# Minibinder design against a CheW-like domain-containing protein

The target is a CheW-like domain-containing protein from *Ferroacidibacillus organovorans*.

Target sequence: MEKVVLFRVGAERFAVPVDRVQSIERIPELTLVPYAPTFVKGMTSLRGQIVPVIDLSERFSYESTSSEHERRMLVVLTRDEWVGLLVDAAQDVIEVQDGARQPAPRVGLSLRREFLLGVIRQNEQLIMMLDLDALFTDEEKDAVRSGMEMVQ

Starting binder: SKEEERRTGELVRALYARGEELDQLKKENAGDVKRMAELKAELEAVINAFDFAINKLLRLFRESNRQ

Backbone model:
Amino acid sequence: MEKVVLFRVGAERFAVPVDRVQSIERIPELTLVPYAPTFVKGMTSLRGQIVPVIDLSERFSYESTSSEHERRMLVVLTRDEWVGLLVDAAQDVIEVQDGARQPAPRVGLSLRREFLLGVIRQNEQLIMMLDLDALFTDEEKDAVRSGMEMVQ
Amino acid sequence: SKEEERRTGELVRALYARGEELDQLKKENAGDVKRMAELKAELEAVINAFDFAINKLLRLFRESNRQ
């Protein structure tokens, strides 16, 4: 039975596997990363490591309308590194019912399919299953690493 | 557990409600220091409870994946 963390970015619901999420935290003080893509809001120290922090609303070009009290940082493990994801609200941790997960449709989503592993249709909701390993191009990864090294 | 999931939902609603109250108070009563301090303390308590609950739920679900 697949288990996921539910969160909101803009008006859309997203999920990532619980095994990829270390913790759900308040947004820490961030240090700017020179020359990084604009959706990289900065970097922070997590367990003695400096990690980049991504604003998902900016990555996806959504309008963020949450109060600051609802915003959270999801500490997630990508294939390459730990990353902080800024979301408009962390909502729940749930089990995905059998048959609820489906391939992302070719049309009808506000987000490009390259960011998605699929969708979950459960409890009268459409939930986008985010592909954590698709958030950066190789060029963006290199720019972020270079910028973080310049500050340290 | 289902009880912890229900409690987390209650805390989400409380977090939203207290945050809205604080935002409204800031707009209406910039000079009411005592009332703002009390509401800020209440909001902080709800935030801490929510953060504890959601992370506990996360850990429980991760542990059940290994079983």

All structures and binding effects described here were computed, not measured.

## 1. Candidate L22->M

L22, in the binder's first helix, grazed the target's H69. The L22->M mutation was predicted to leave affinity about unchanged. Methionine made no lasting target contact, suggesting that the original touch contributed little. The starting design remained the parent.

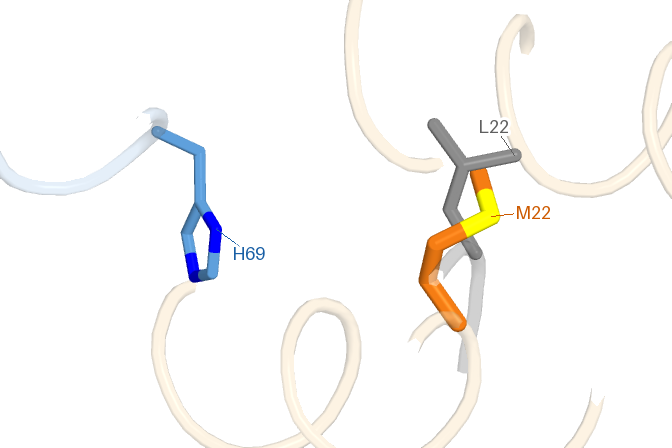
L22->M near target H69, with the old side chain in gray, the new one in orange and the target in blue. The close-ups each come from a single predicted structure, whose polar contacts are dashed; some don't hold up in repeat predictions, and the text doesn't count them.

## 2. Candidate E44->Q, F50->L, L57->V

In the binder's second helix, E44 formed a salt bridge with target R26, while F50 and L57 rested against target A90 and V93. The variant was expected to lose much of the parent's affinity and was dropped. It could not be placed reliably on the target. A charge was removed and hydrophobic side chains shrank together, so no single cause could be assigned.

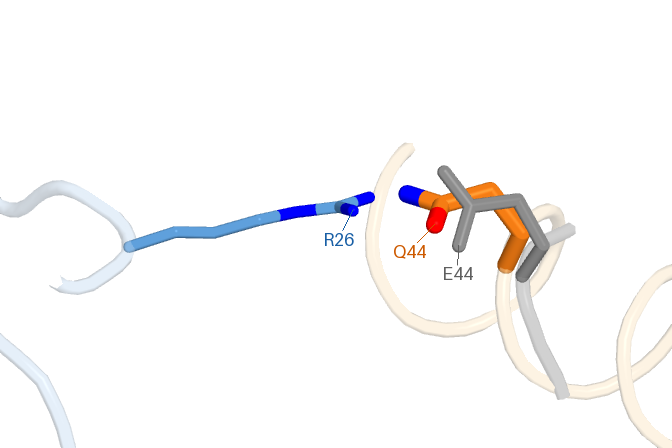
E44->Q beside target R26, with the variant laid onto the parent's pose.

## 3. Candidate I54->A

The binder's I54, on the second helix, lay against the target's strand residues I24, D92 and V93. This candidate bound far less tightly than the parent in the prediction and was discarded. No dependable pose emerged. Alanine probably left a hollow where isoleucine had bridged the strands.

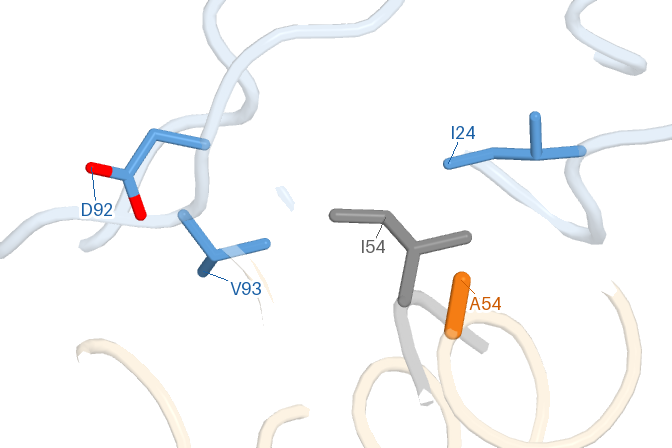
I54->A among target I24, D92 and V93.

## 4. Candidate E44->L

This mutation removed the charge that paired the binder's E44 with R26 in a target loop. The change had little effect on computed affinity, and the parent was retained. Leucine only brushed R26, and binder F50 lost contact with target A90. The salt bridge seemed dispensable, perhaps because the binder's D51 and N48 also engaged R26.

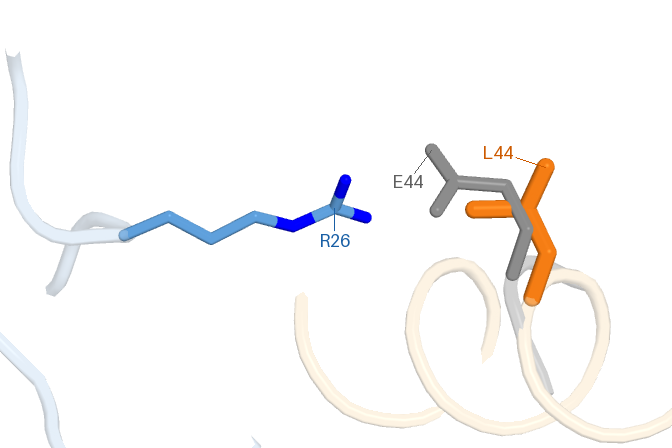
E44->L beside target R26.

## 5. Candidate L58->S

L58, on the binder's second helix, nestled against target V18, V21 and S23. The serine variant was predicted to suffer a large loss of affinity and was set aside. Its position on the target was uncertain. A small polar side chain probably could not cover the valines as leucine had.

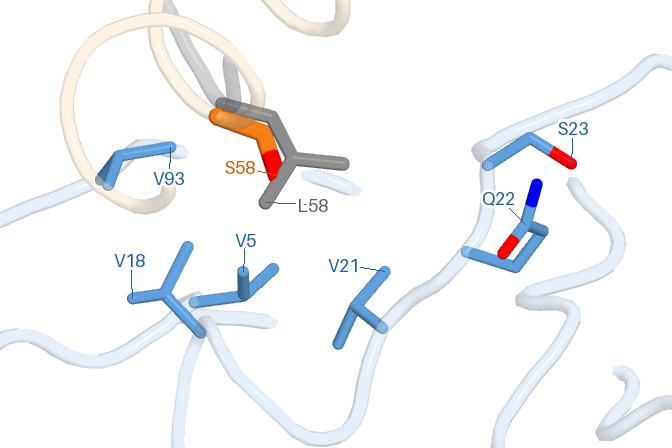
L58->S with target V18, V21, S23 and their neighbors.

## 6. Candidate R62->L

The binder's R62 leaned on target V18 and hydrogen-bonded to the backbone of target V21 and Q22. The candidate was modelled as a weaker binder than the parent and was not kept. It had no well-defined pose. Leucine offers nonpolar surface but cannot donate side-chain hydrogen bonds, which likely explained the loss.

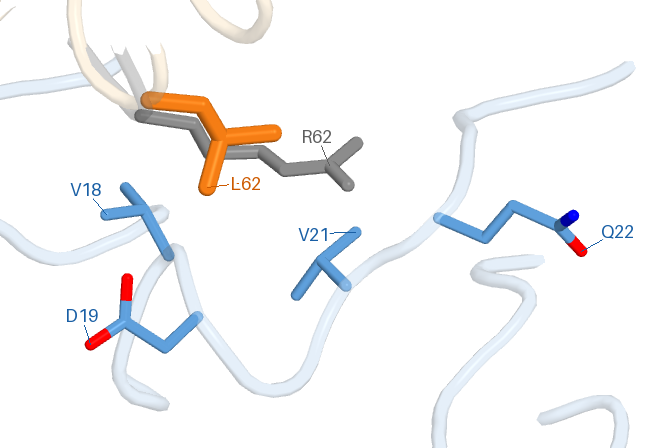
R62->L near target V18, D19, V21 and Q22.

## 7. Candidate F50->K

The ring of the binder's F50 sat against target A90. The F50->K mutation lowered predicted affinity, so the parent stood. No trustworthy pose was found. Since candidate 4 had lost the A90 contact without evident cost, the trouble may have been the positive charge introduced near target R72.

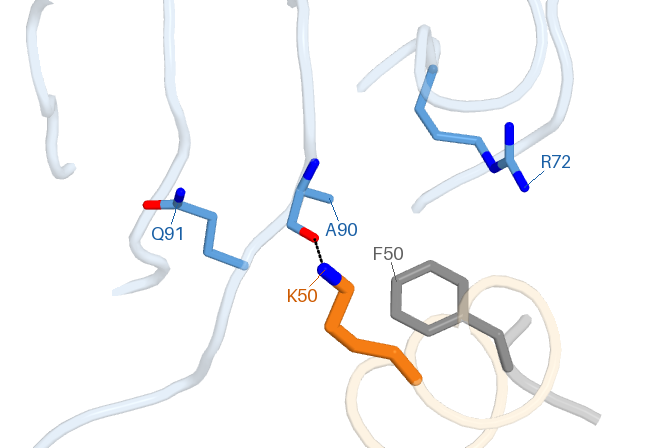
F50->K near target R72, A90 and Q91.

## 8. Candidate L43->I, I47->T, L58->F

Along the binder's second helix, L43 touched target H69, I47 touched target R26, and L58 covered target V18, V21 and S23. The variant was expected to lose affinity sharply and was rejected. Its binding geometry was unresolved. Phenylalanine may have crowded the site that leucine filled, although the other mutations could also have contributed.

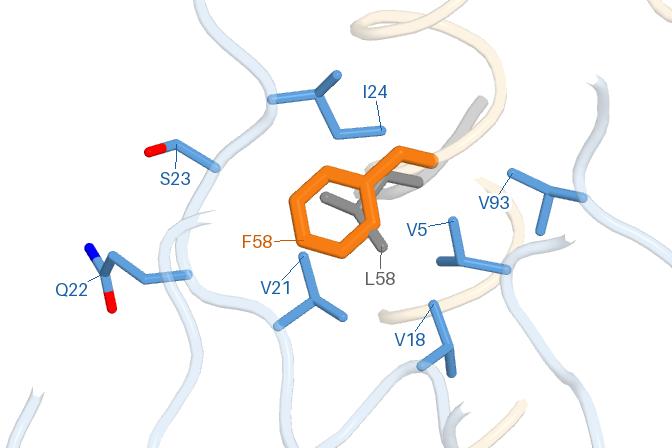
L58->F near target V18, V21, S23 and I24.

## 9. Candidate N65->G

Near the binder's C terminus, N65 hydrogen-bonded to target K3 and D19 and lay against the latter. The candidate bound less tightly than the parent in the model and was dropped. No convincing pose remained. Glycine removed the hydrogen-bonding amide and may also have frayed the end of the helix.

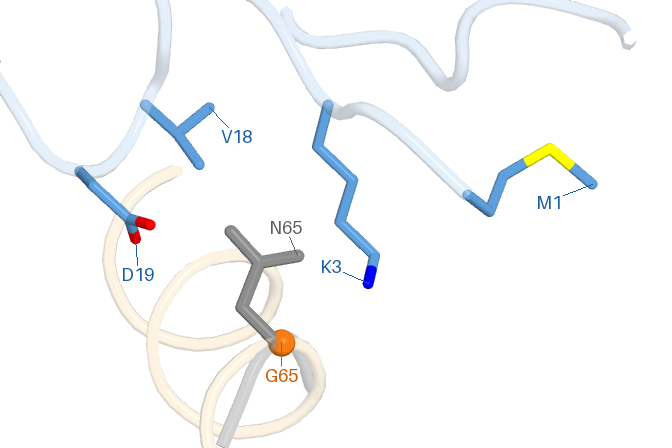
N65->G near target M1, K3, V18 and D19.

## 10. Candidate E44->F, D51->E, L58->D

The binder's E44 and D51 both paired with target R26, and D51 also with target R72. Binder L58 occupied the patch around target V18 and V21. Together, the mutations greatly reduced computed affinity and were discarded. The complex could not be modelled with confidence. Burying a carboxylate against valines was a plausible cause, consistent with the serine result at 58, but it was not tested alone.

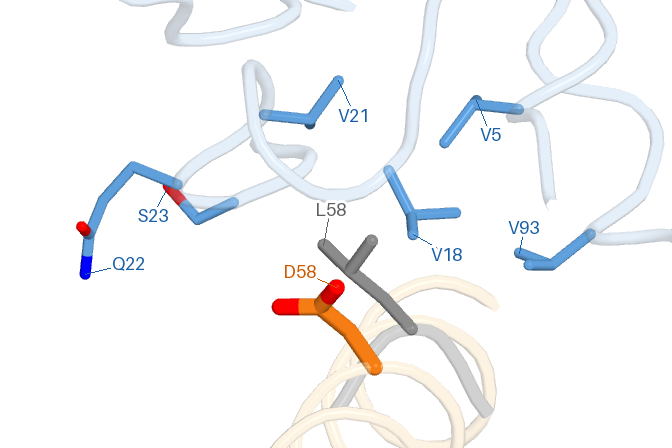
L58->D near target V18, V21 and S23, with the variant laid onto the parent's pose.

## 11. Candidate F61->L

F61, late in the binder's second helix, spread across target K3, V18, V93, I94 and E95. The leucine variant was predicted to give up much of the parent's affinity and was not adopted. It lacked a reliable pose. Leucine is hydrophobic too, but its shorter, forked shape may not have reached across this broad site.

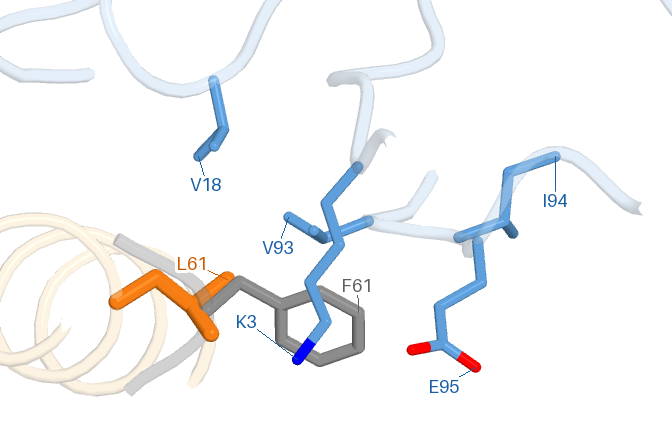
F61->L among target K3, V18, V93, I94 and E95.

## 12. Candidate L22->I, E38->A, I47->T

The binder's L22 skimmed target H69, E38 on its second helix had no persistent target contact, and I47 rested on target R26. This candidate was predicted to bind more tightly and became the parent, carrying all three mutations forward.

T47 still met R26, while I22 and A38 stayed clear of the target. Binder I54 gained contact with target A90 as binder F50 lost it, and binder Y16 left target E70. The helices may have settled differently, but no individual mutation could be credited.

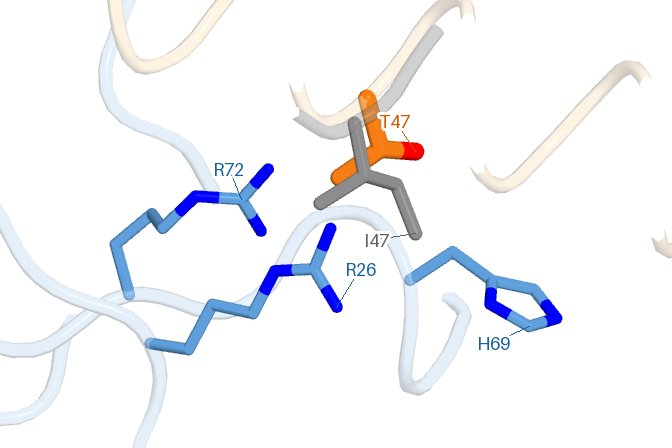
I47->T near target R26, H69 and R72.

## 13. Candidate K26->M

The binder's K26, in the first helix, had no steady contact with the target. The K26->M mutation produced a large increase in predicted affinity, and this candidate became the parent.

M26 did not engage the target either. Elsewhere, binder R13 gained packing and a salt bridge with target D92, binder E5 approached the like-charged target E95, and binder T47 left target R26. The effect appeared indirect, perhaps through the seating of the first helix, but the contacts did not show how it arose.

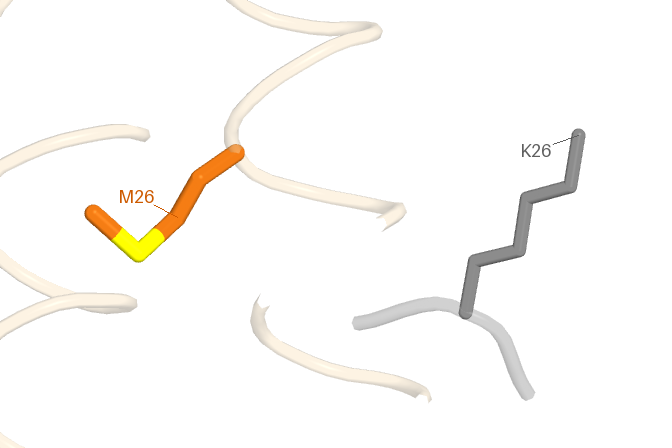
K26->M, with the K26 binder laid onto the M26 variant's pose and no target residue close enough to draw.

## 14. Candidate L57->Q

The binder's L57 lay against target V93. The glutamine variant was expected to keep roughly the parent's affinity and did not replace it. Q57 maintained that contact, binder I54 also reached V93, and binder V12 met target D92. Glutamine's methylene groups probably supplied enough packing, with room for its polar tip.

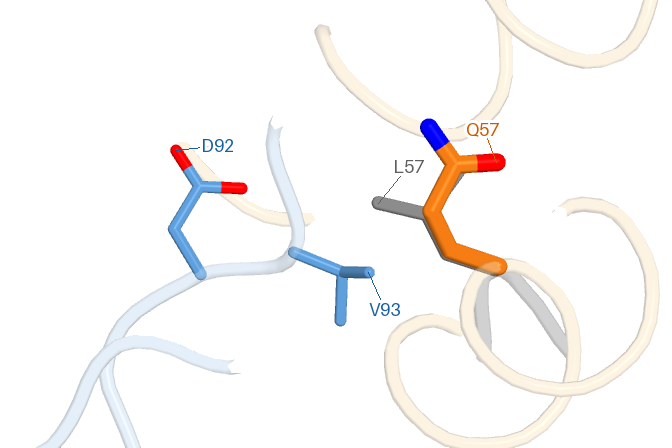
L57->Q beside target D92 and V93.

## 15. Candidate L43->F, D51->E, R62->L

Binder L43 touched target H69, and binder D51 bridged target R26 and R72. Binder R62 lay on target V18 and hydrogen-bonded to the target's V21 backbone. The candidate was modelled to bind far less tightly than the parent and was rejected.

F43 kept H69, but E51 paired only with R26. L62 touched target V18 and D19 without the backbone hydrogen bond. Binder D23, L58 and N65 also lost packing against target H69, S23 and D19, respectively. R62->L had been unfavorable alone and probably contributed, while the loss of R72 may have added to the cost.

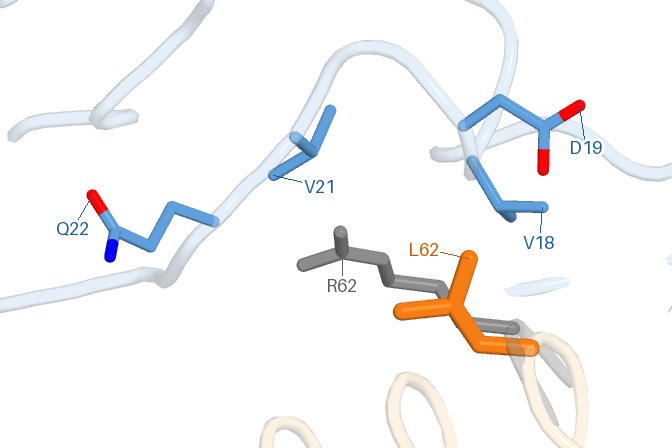
R62->L in the triple mutant, near target V18, D19, V21 and Q22.

## 16. Candidate E5->Q, F50->L, R62->T

Binder E5 sat near target E95, and binder F50 grazed target R72, A90 and Q91. Binder R62 engaged target V18 and the V21 backbone. These mutations sharply decreased computed affinity and were not carried forward.

Q5 made no stable contact, L50 only skimmed R72, and T62 just reached target V18 and D19. Binder Y16 traded its hydrogen bond to target Q91 for one to the A90 backbone, and binder R13 lost its packing on target D92. Losing arginine's reach at 62 again fitted the outcome, though the combination left the cause open.

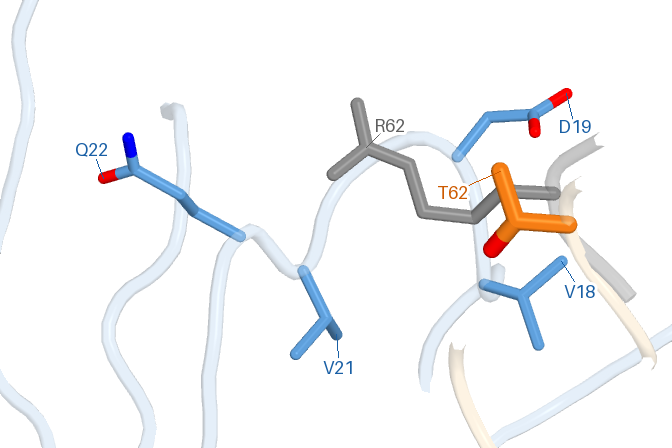
R62->T near target V18, D19, V21 and Q22.

## 17. Candidate E5->F

E5, near the binder's N terminus, faced the similarly negative target E95. The phenylalanine variant was predicted to lose affinity, and the parent was kept.

F5 settled against target K3 and V93. Binder F61 lost target V93 and I94 while gaining D19, and binder L58 shifted from target V18 to I24. The added ring seemed to compete with F61, disturbing established packing to make its own.

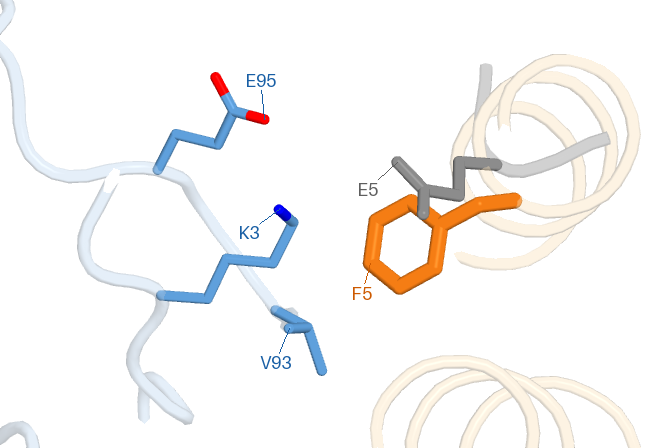
E5->F near target K3, V93 and E95.

## 18. Candidate A17->K, N48->D, F61->M

A17, in the binder's first helix, had no regular target contact. Binder N48 hydrogen-bonded to target R26, and binder F61 covered target K3, V18 and V93 through E95. The candidate was computed to bind about as tightly as the parent, which stayed in place.

K17 remained off the interface, D48 formed a salt bridge with R26, and M61 retained K3, V93 and I94. Binder N65 lost its hydrogen bond to K3. Flexible methionine may have reached where leucine could not, or the salt bridge may have offset a loss. The parent had also changed since leucine was tried.

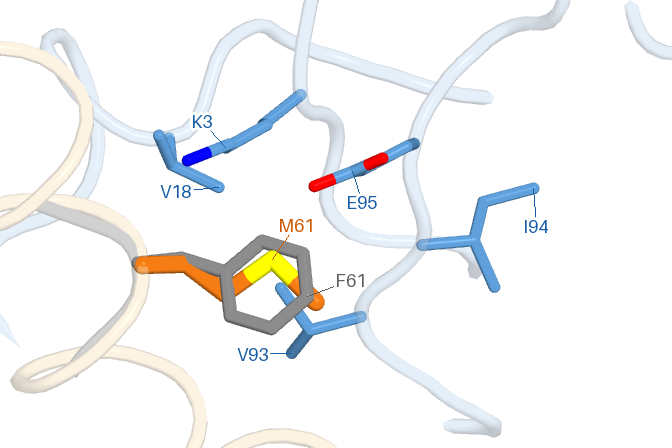
F61->M among target K3, V18, V93, I94 and E95.

## 19. Candidate E5->K

This mutation reversed the charge of the binder's E5, next to target E95. It left predicted affinity essentially unaltered and was not adopted. K5 only brushed E95 without forming a salt bridge, and binder S64 lost its hydrogen bond to target K3. The original repulsion probably cost little.

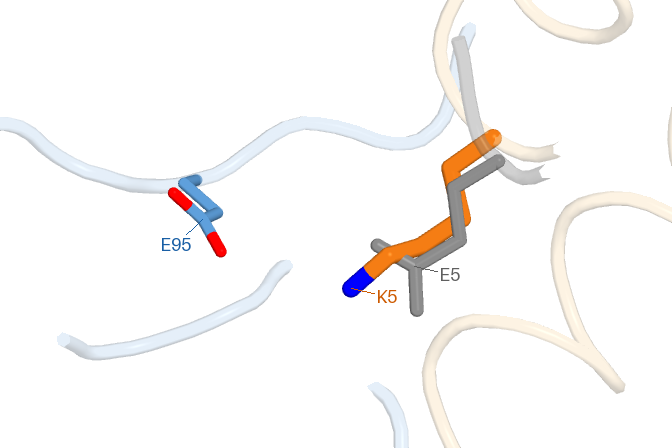
E5->K beside target E95.

## The resulting design

The best design was candidate 13, carrying L22->I, K26->M, E38->A and I47->T. It was predicted to bind far better than the starting design, with a confidently modelled interface.

Final binder: SKEEERRTGELVRALYARGEEIDQLMKENAGDVKRMAALKAELEAVTNAFDFAINKLLRLFRESNRQ

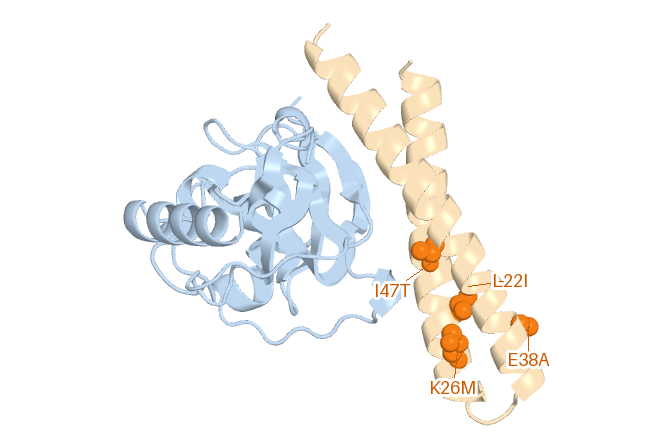
The final complex, with the target in pale blue, the binder in pale orange and the side chains that differ from the start as orange spheres.

## What the predictions favor

The predictions favored a hydrophobic stripe on the binder's second helix: I54 against target I24, A90 and D92, L58 against V18, V21 and S23, and F61 across K3, V18 and V93 through E95. Alanine at 54, serine at 58 and leucine at 61 each carried a large predicted penalty. Methionine at 61 was tolerated alongside other mutations.

Around this stripe, the models favored R62 for reaching the target's V21 backbone and N65 for hydrogen bonding to target K3 and D19. Binder D51 paired with target R26 and R72, and binder N55 bonded to the target's I24 backbone, though neither was tested alone. On the first helix, R13 paired with target D92, while Y16 and D23 hydrogen-bonded to target Q91 and H69, respectively.

Binder positions 22, 44 and 57 tolerated the single mutations tried. The predictions argued against lysine at 50, glycine at 65 and an aromatic ring at 5 that could crowd F61. The largest predicted gain came from methionine at binder position 26, and none of the retained mutations made steady target contact in the final model. The results therefore favored preserving the second helix's main contacts while varying the residues around them.